# An antibody Fv against a YcfA family protein

The target is a YcfA family protein from candidate-phyla bacteria. The site is a largely helical surface, bordered by loops and a strand, that mixes basic, polar and hydrophobic side chains.

Target sequence: MPKPYPLRLLLRILKSKGFFFVSQTGSHAKYRKESTMTLTVIVPIHEKEITYGTFRSIVRQANLTKEDFNKK

Starting Fv: VH: EVQLVESGGGLVQPGRSLRLSCTASGFTLSDFIMSWVRQAPGKGLEWVAEIDEFLGEIHTEYAESVKGRFTISRDDSKSIVYLQMNSLRTEDTALYYCTRQPFGYRPGGGGDDDDLFVWGKGTTVTVSS VL: DIQMTQSPSSVSASVGDRVTITCRASQSVYNNLNWYQQKPGKAPKLLIYAASRLQSGVPSRFSGSGSGTDFTLTISSLQPEDFASYFCQQLKDLPYTFGGGTKVEME

Computed backbone of the complex, before any changes:
Amino acid sequence: MPKPYPLRLLLRILKSKGFFFVSQTGSHAKYRKESTMTLTVIVPIHEKEITYGTFRSIVRQANLTKEDFNKK
Amino acid sequence: EVQLVESGGGLVQPGRSLRLSCTASGFTLSDFIMSWVRQAPGKGLEWVAEIDEFLGEIHTEYAESVKGRFTISRDDSKSIVYLQMNSLRTEDTALYYCTRQPFGYRPGGGGDDDDLFVWGKGTTVTVSS
Amino acid sequence: DIQMTQSPSSVSASVGDRVTITCRASQSVYNNLNWYQQKPGKAPKLLIYAASRLQSGVPSRFSGSGSGTDFTLTISSLQPEDFASYFCQQLKDLPYTFGGGTKVEME
């Protein structure tokens, strides 16, 4: 069984990469990172664990790499 | 240079099988999500299947129309992605594209010379009696 | 599945015209939307990603706008090489569905 992806881990990685909270609309929060291009990520916040598909969408929006999850 | 070259298409009767291959060059397969997209004659594009390896686990996903009949796999040592197509139907007739999707959009111009979403030229599968 | 409704299905236009193509998603895809150009006998080519970001090497006459459910691809001044089909694709959730396409033809 693939293990679920805890939202806390994803949020920690986003914050470590410079994303900050902007706003919340219902069950989803907006995070933003200012760089050469502004990156905006929409995160479901009422779920403790997310599916691989949702995880991938967030990773794509945030321009994360696979290496960001293997930092040691 | 990033390239994807599909092969293995052909004319087959309904109920038979084919295996498509996608030979990738210019990048490491495990860094990307690989997928198959098809286009029936005169029709739009349909996502078919994808494969990714993340945190030591293989993730595969399929369109409902092909679940149980098609299997996506890959051989990292040969840099080849496969689509095994069983129990073929006439509605599977299409041009099949191999695609590379980024894990995340690359910052700072990782796509300056290449598209972020890379497509091969396709291989044709015709299923008819 | 998230349905992508693309319109118009075709448009007849002349060089120099402003062309606008729309996609509507059956539910919010936020900014997870790509636009592709496809010429006959060729593979699709990425034009716009993340709803509004121009892929490197794509002419600036192409632009994308929108978020949520309503998205627009605009060609500000049509060139002869722009006569082609255009598709949107959502990448919010599997399966990653495409719009039905828009064929831009010479008038």

Binder residues carry H: or L: for the heavy or light chain, and target residues have no prefix. Numbering is sequential along each chain and follows no antibody scheme. All structures and mutation effects are computational predictions, not measurements. Each trial modifies the best design so far, called the current lead, and is compared with it.

## The heavy-chain loops and the light-chain rim

Trial 1 combines H:I33D, H:F54E, H:E57Y and H:F103Y. Initially H:I33 lies against R56, H:F54 against Y5, F55, K66 and F69, and H:F103 against V59, T65 and K66, while H:E57 grazes K3. The variant ranks far worse and cannot be placed reliably on the target. Putting charges in place of two hydrophobic contacts is a plausible cause, though no mutation is isolated.

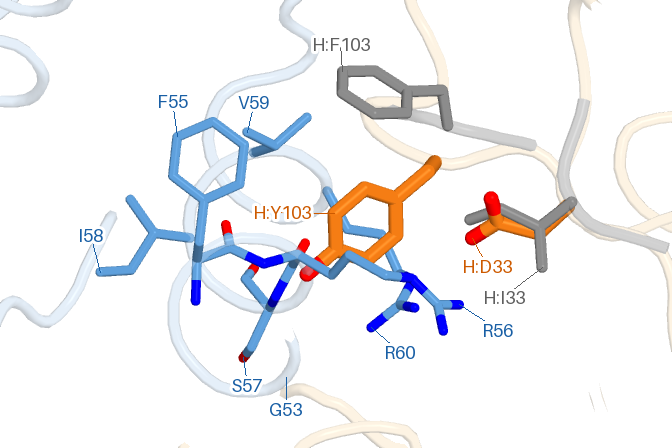
H:F103Y and H:I33D overlaid on the earlier pose near F55, R56 and V59, with old side chains gray, new ones orange and target residues blue. These views use one predicted model apiece and draw its polar contacts as dashes; the text goes by what most predictions agree on, which may be fewer bonds.

Trial 2 introduces H:S30E and H:Y105D. The original backbones hydrogen-bond to K66 and N63 respectively, and the H:Y105 ring rests on R60. Predicted affinity falls sharply, leaving the binding geometry uncertain. Aspartate may be too short to replace a ring lying along an arginine, despite its complementary charge.

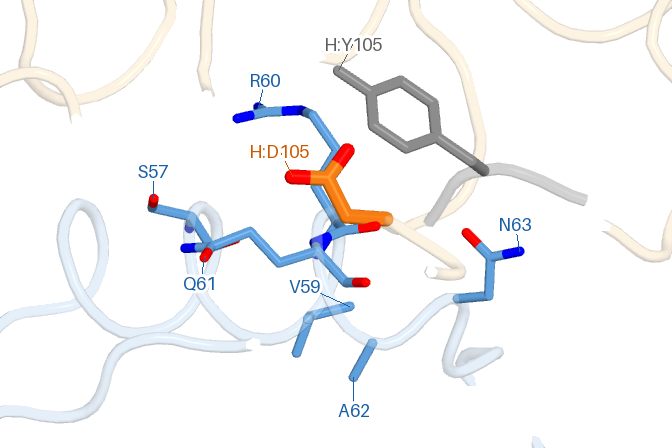
H:Y105D overlaid on the earlier pose beside R60 and N63.

In trial 3, H:H59K replaces a histidine that bonds to Y5 and contacts Y52, and L:Y30G removes a tyrosine that bonds to target H28 and contacts I42. The pair ranks far worse, with no dependable structure. Losing a ring at each edge of the site may be responsible.

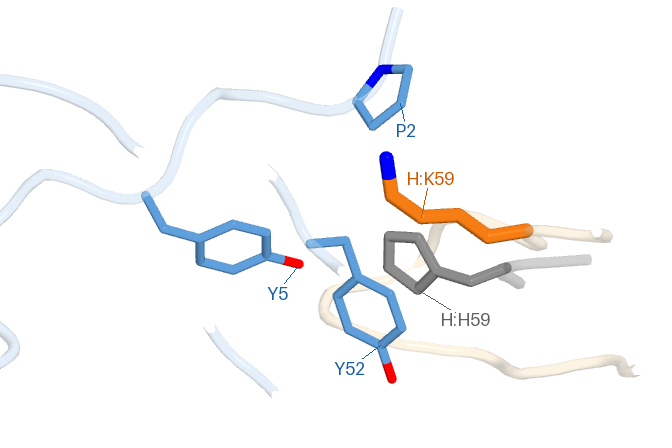
H:H59K overlaid on the earlier pose near P2, Y5 and Y52.

Trial 4 pairs H:E53R, where the backbone bonds to K66, with H:Y105F, at the ring covering R60. The ranking is essentially unchanged, and neither is kept. Both contacts persist, although the backbone bond to N63 is lost. The hydroxyl of H:Y105 appears dispensable, and a backbone contact can plausibly survive a reversal of side-chain charge.

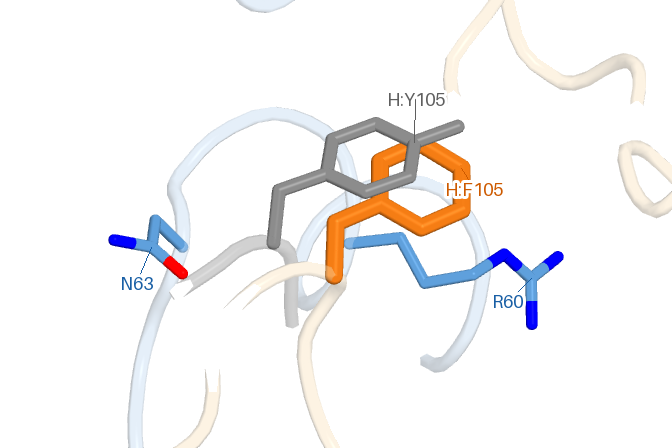
H:Y105F with R60 and N63.

Trial 5 makes H:R106Y, at a residue that grazes N63, and L:Y30I, at the contact with target H28 and I42. Predicted affinity holds about level, so the current lead stays. H:Y106 gains a backbone bond to N63 and touches T65, while L:I30 keeps I42 but loses the hydrogen bond. Hydrophobic bulk may suffice at L:30, or gains and losses may cancel.

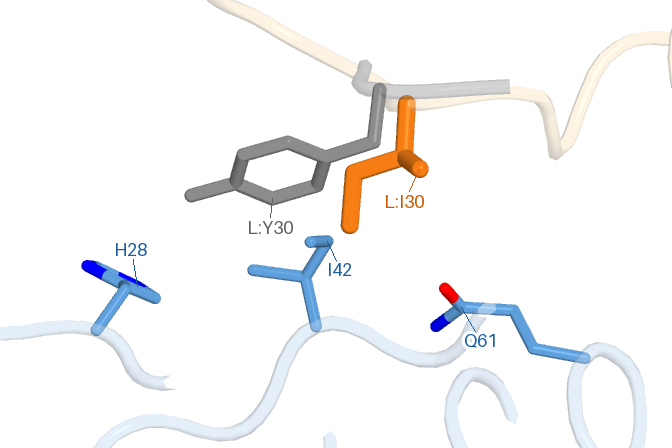
L:Y30I with target H28, I42 and Q61.

Trial 6 tests L:N32Y and L:Y96Q. L:N32 bonds to S57 and touches Q61, while L:Y96 both bonds to and leans on R56. The variant ranks about the same and is set aside. L:Y32 lies against S57 and Q61, and L:Q96 makes no lasting contact. New interactions elsewhere, including a salt bridge from H:E57 to K3, may compensate.

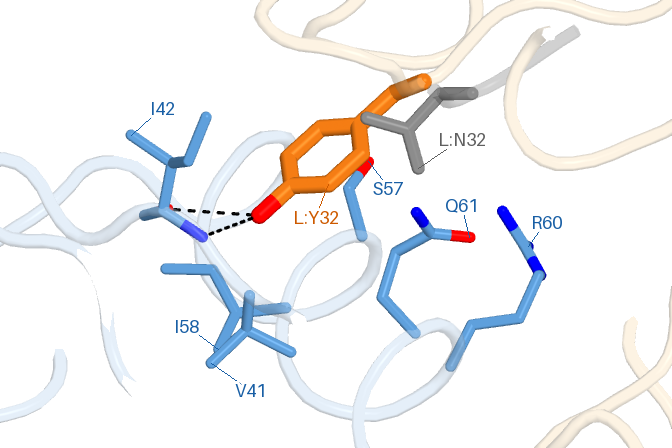
L:N32Y with S57, R60 and Q61.

Trial 7 combines L:Y30H, L:N32R, L:R53G and L:K92F. The first three positions contact target H28 and I42, S57 and Q61, and M37 respectively, while L:K92 skims G53 and S57. The design ranks worse and its placement is uncertain. An arginine near R60 could be repelled, and glycine offers M37 no side chain.

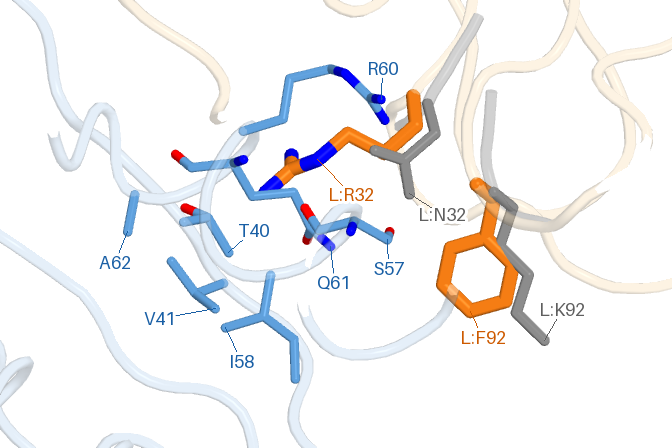
L:N32R and L:K92F overlaid on the earlier pose near S57, R60 and Q61.

## Around Y52 and the basic side chains

Trial 8 makes H:D52Q, H:G104D, H:Y105W and L:R53Q. H:D52 bonds to Y52 and pairs with K66, H:G104 lightly touches V59, R60, N63 and L64, H:Y105 covers R60, and L:R53 meets M37. Predicted affinity falls, and no reliable pose emerges. Losing a salt bridge or crowding the helix with larger residues could each contribute.

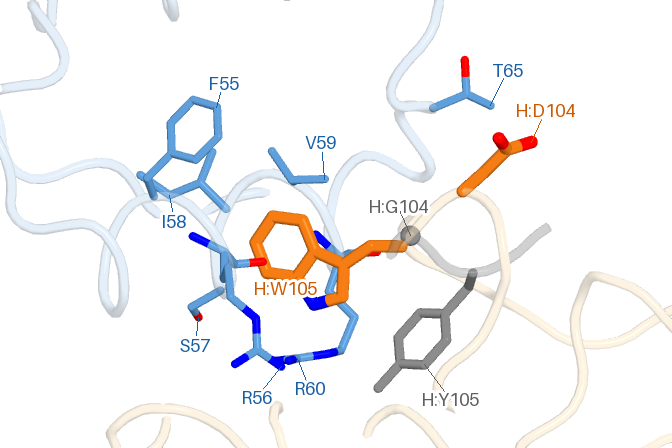
H:Y105W and H:G104D overlaid on the earlier pose near R56, V59 and R60.

Trial 9 couples H:H59E, at the contact with Y5 and Y52, to H:R106H, at the marginal contact with N63. It ranks worse, without a trustworthy geometry. Glutamate may suit these aromatic neighbors less well than histidine does, although the second mutation clouds that reading.

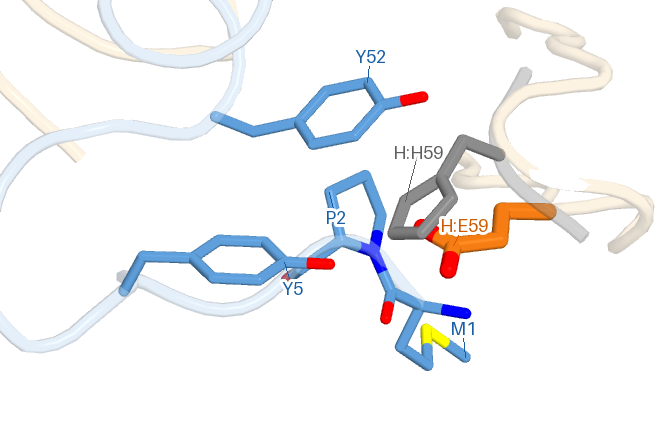
H:H59E with P2, Y5 and Y52.

Trial 10 combines H:L55K, H:Q101E, H:P102H and L:L94F. Beforehand H:L55 rests on F69, H:Q101 bonds to R56, H:P102 grazes R60, and L:L94 has no stable partner. Predicted affinity rises, and all four mutations enter the current lead.

H:E101 now forms salt bridges with R56 and R60, L:F94 lies against Y52 and G53, and H:K55 bonds to the backbone of F69. H:H102 makes no lasting contact, and H:H59 loses its bond to Y5. Glutamate adds a complementary charge with little change of shape, while phenylalanine reaches surface that leucine did not. Either could help, but the credit cannot be divided.

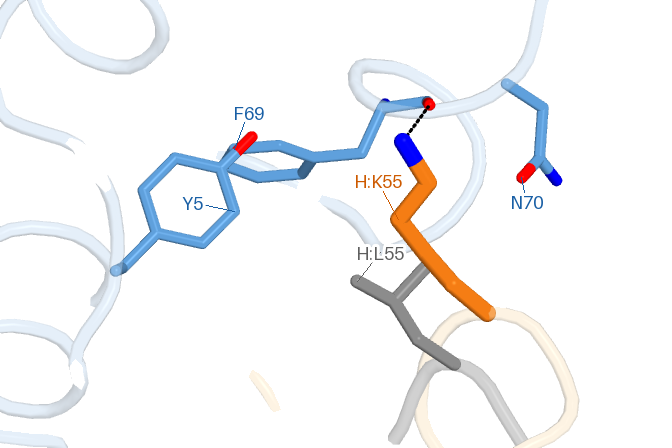
H:L55K with Y5, F69 and N70.

In trial 11, H:D52N alters the partner of Y52 and K66, and H:H102P restores proline at a position without steady contact. The result ranks far worse and has no reliable pose. Asparagine can hydrogen-bond but cannot form a salt bridge, which suggests that the charge matters. Proline might also distort the revised loop.

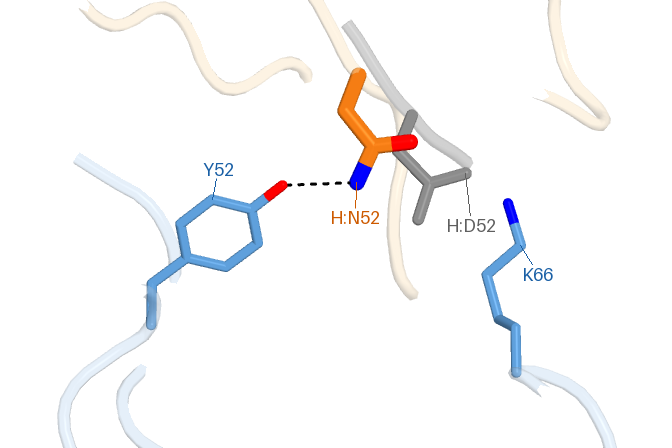
H:D52N with Y52 and K66.

## CDR-H3 and its neighbors

Trial 12 introduces H:E50L, H:Y105W, H:P107Y and L:K92T. In the current lead H:E50 pairs with R56, H:Y105 contacts R60 and N63, H:P107 touches M37 and N63, and L:K92 bonds to T54. Predicted affinity falls. H:W105 settles on a different patch that includes F55, V59 and F69, while H:L50 and H:Y107 lack stable contacts. H:D52 switches from K66 to R56, which loses its bridges to H:50 and H:101. Extensive tryptophan packing apparently fails to repay the disturbed charge network.

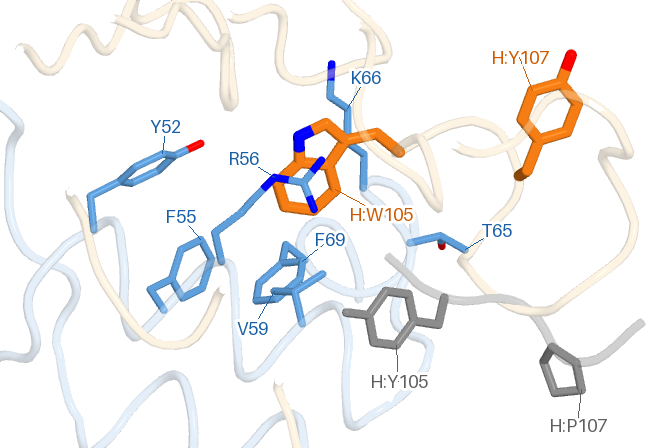
H:Y105W and H:P107Y near F55, V59 and F69, with the old binder overlaid on the new pose.

Trial 13 makes H:E57Q, at a residue that only brushes K3, and H:F103Y, at a ring now surrounded by F55, V59, T65, K66 and F69. The variant ranks far worse and cannot be positioned confidently. Since H:E57 is peripheral, the likelier cause is a hydroxyl forced into a largely nonpolar pocket, which would also fit trial 1.

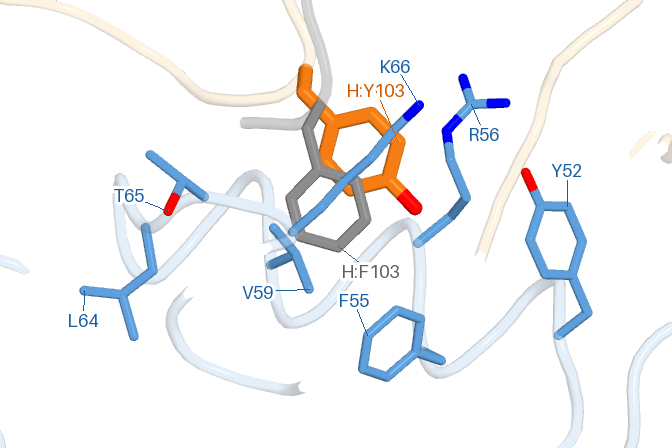
H:F103Y with F55, V59, T65 and K66.

Trial 14 changes the same pocket residue through H:F103L, and the partner of R56 and R60 through H:E101Q. Predicted affinity falls steeply, with no dependable structure. Leucine may underfill the pocket and glutamine gives up the charge, but their effects are not separated.

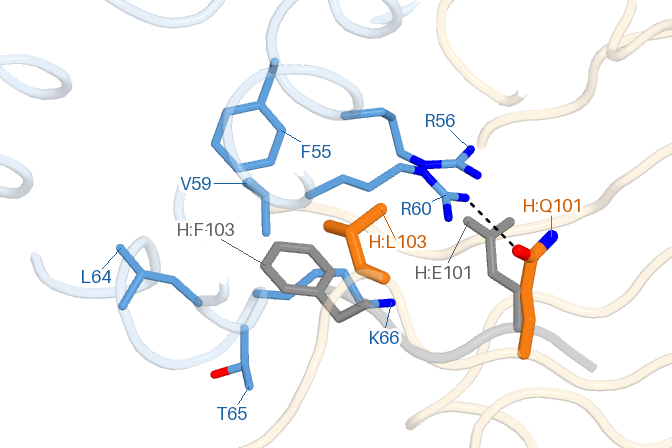
H:F103L and H:E101Q with F55, R56, V59 and R60.

## The flanks of the helical site

Trial 15 pairs H:E53K, where the backbone bonds to K66, with H:G108S, at a position without steady contact. The design ranks better and becomes the current lead. H:K53 only grazes K66, and H:S108 skims T65 and E67, so local contacts explain little. Elsewhere H:F54 gains Y52 and L:Y30 gains Q61, perhaps reflecting a small shift in fit.

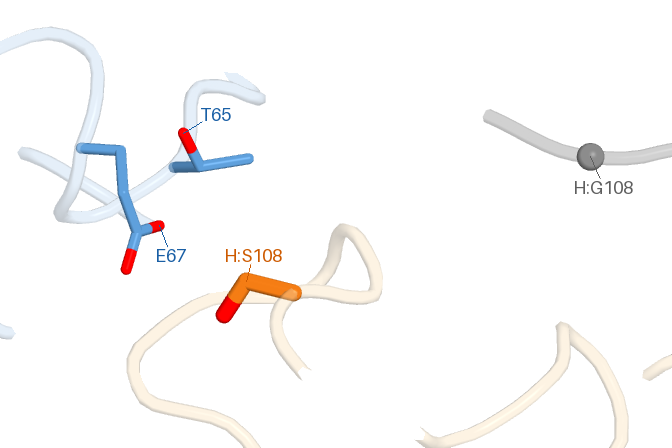
H:G108S near T65 and E67, with the old binder overlaid on the new pose.

Trial 16 tests H:H59L and L:L91E. H:H59 sits against P2 and Y52, while L:L91 lies along R60 and bonds to it through the backbone. This variant ranks far worse, and its pose is unresolved. An acid near arginine may not make up for lost nonpolar packing, and leucine may not reproduce histidine's flat contact.

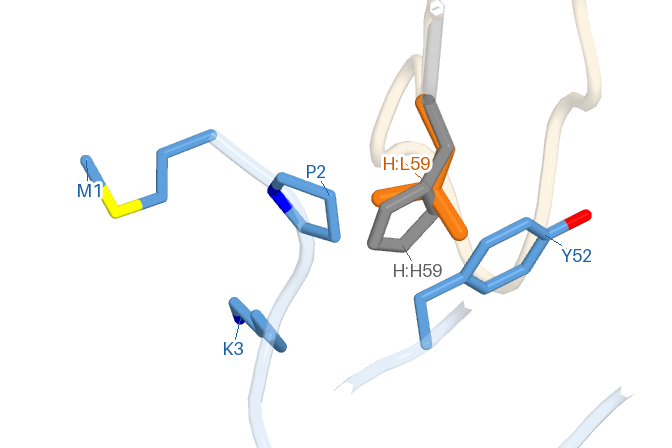
H:H59L overlaid on the earlier pose near P2 and Y52.

Trial 17 combines H:P107S, at a residue now just brushing T65, with L:N32L, at the hydrogen bond to S57. Predicted affinity rises, and both mutations are kept. H:S107 remains marginal, whereas L:L32 fits against S57, R60 and Q61. Leucine is the likelier contributor, since even polar side chains offer carbon surfaces for packing, though a change in loop flexibility cannot be excluded.

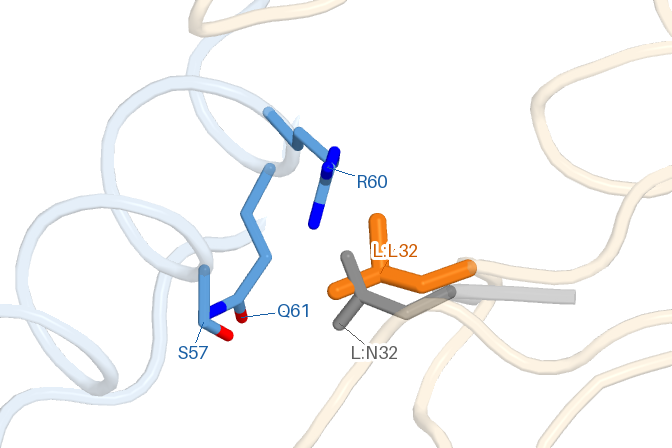
L:N32L with S57, R60 and Q61.

## The interface as a whole

The design from trial 17 is the best overall, ranking far better than the start with a confidently predicted interface. It carries H:E53K, H:L55K, H:Q101E, H:P102H, H:P107S, H:G108S, L:N32L and L:L94F.

Final Fv: VH: EVQLVESGGGLVQPGRSLRLSCTASGFTLSDFIMSWVRQAPGKGLEWVAEIDKFKGEIHTEYAESVKGRFTISRDDSKSIVYLQMNSLRTEDTALYYCTREHFGYRSSGGGDDDDLFVWGKGTTVTVSS VL: DIQMTQSPSSVSASVGDRVTITCRASQSVYNLLNWYQQKPGKAPKLLIYAASRLQSGVPSRFSGSGSGTDFTLTISSLQPEDFASYFCQQLKDFPYTFGGGTKVEME

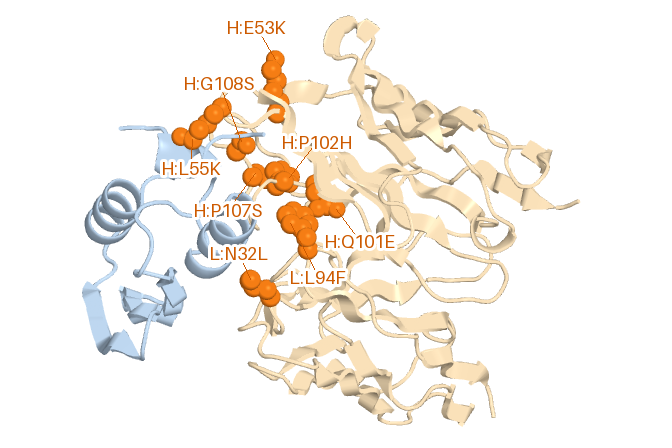
The final complex, with the target pale blue, the binder pale orange and side chains that differ from the start as orange spheres.

The predictions favor an aromatic center flanked by well-placed acids, although every trial changes several residues and individual roles remain inferences. Phenylalanines at H:54, H:103 and L:94 cover the surface around Y52, F55 and V59, supported by histidine at H:59. Glutamates at H:50 and H:101 pair with R56, and aspartate at H:52 pairs with K66. In the final model R60 has no salt bridge and is held by a ring at H:105, leucines at L:32 and L:91, and hydrogen bonds from L:Y96 and the L:91 backbone.

Peripheral positions such as H:53, H:107 and H:108 appear to allow change. The predictions disfavor designs that neutralize the acids at H:50, H:52 or H:101, add a hydroxyl to or shrink H:F103, or replace H:H59. They also disfavor acids at packing positions such as H:33, H:54, H:105 and L:91, even beside a basic target residue.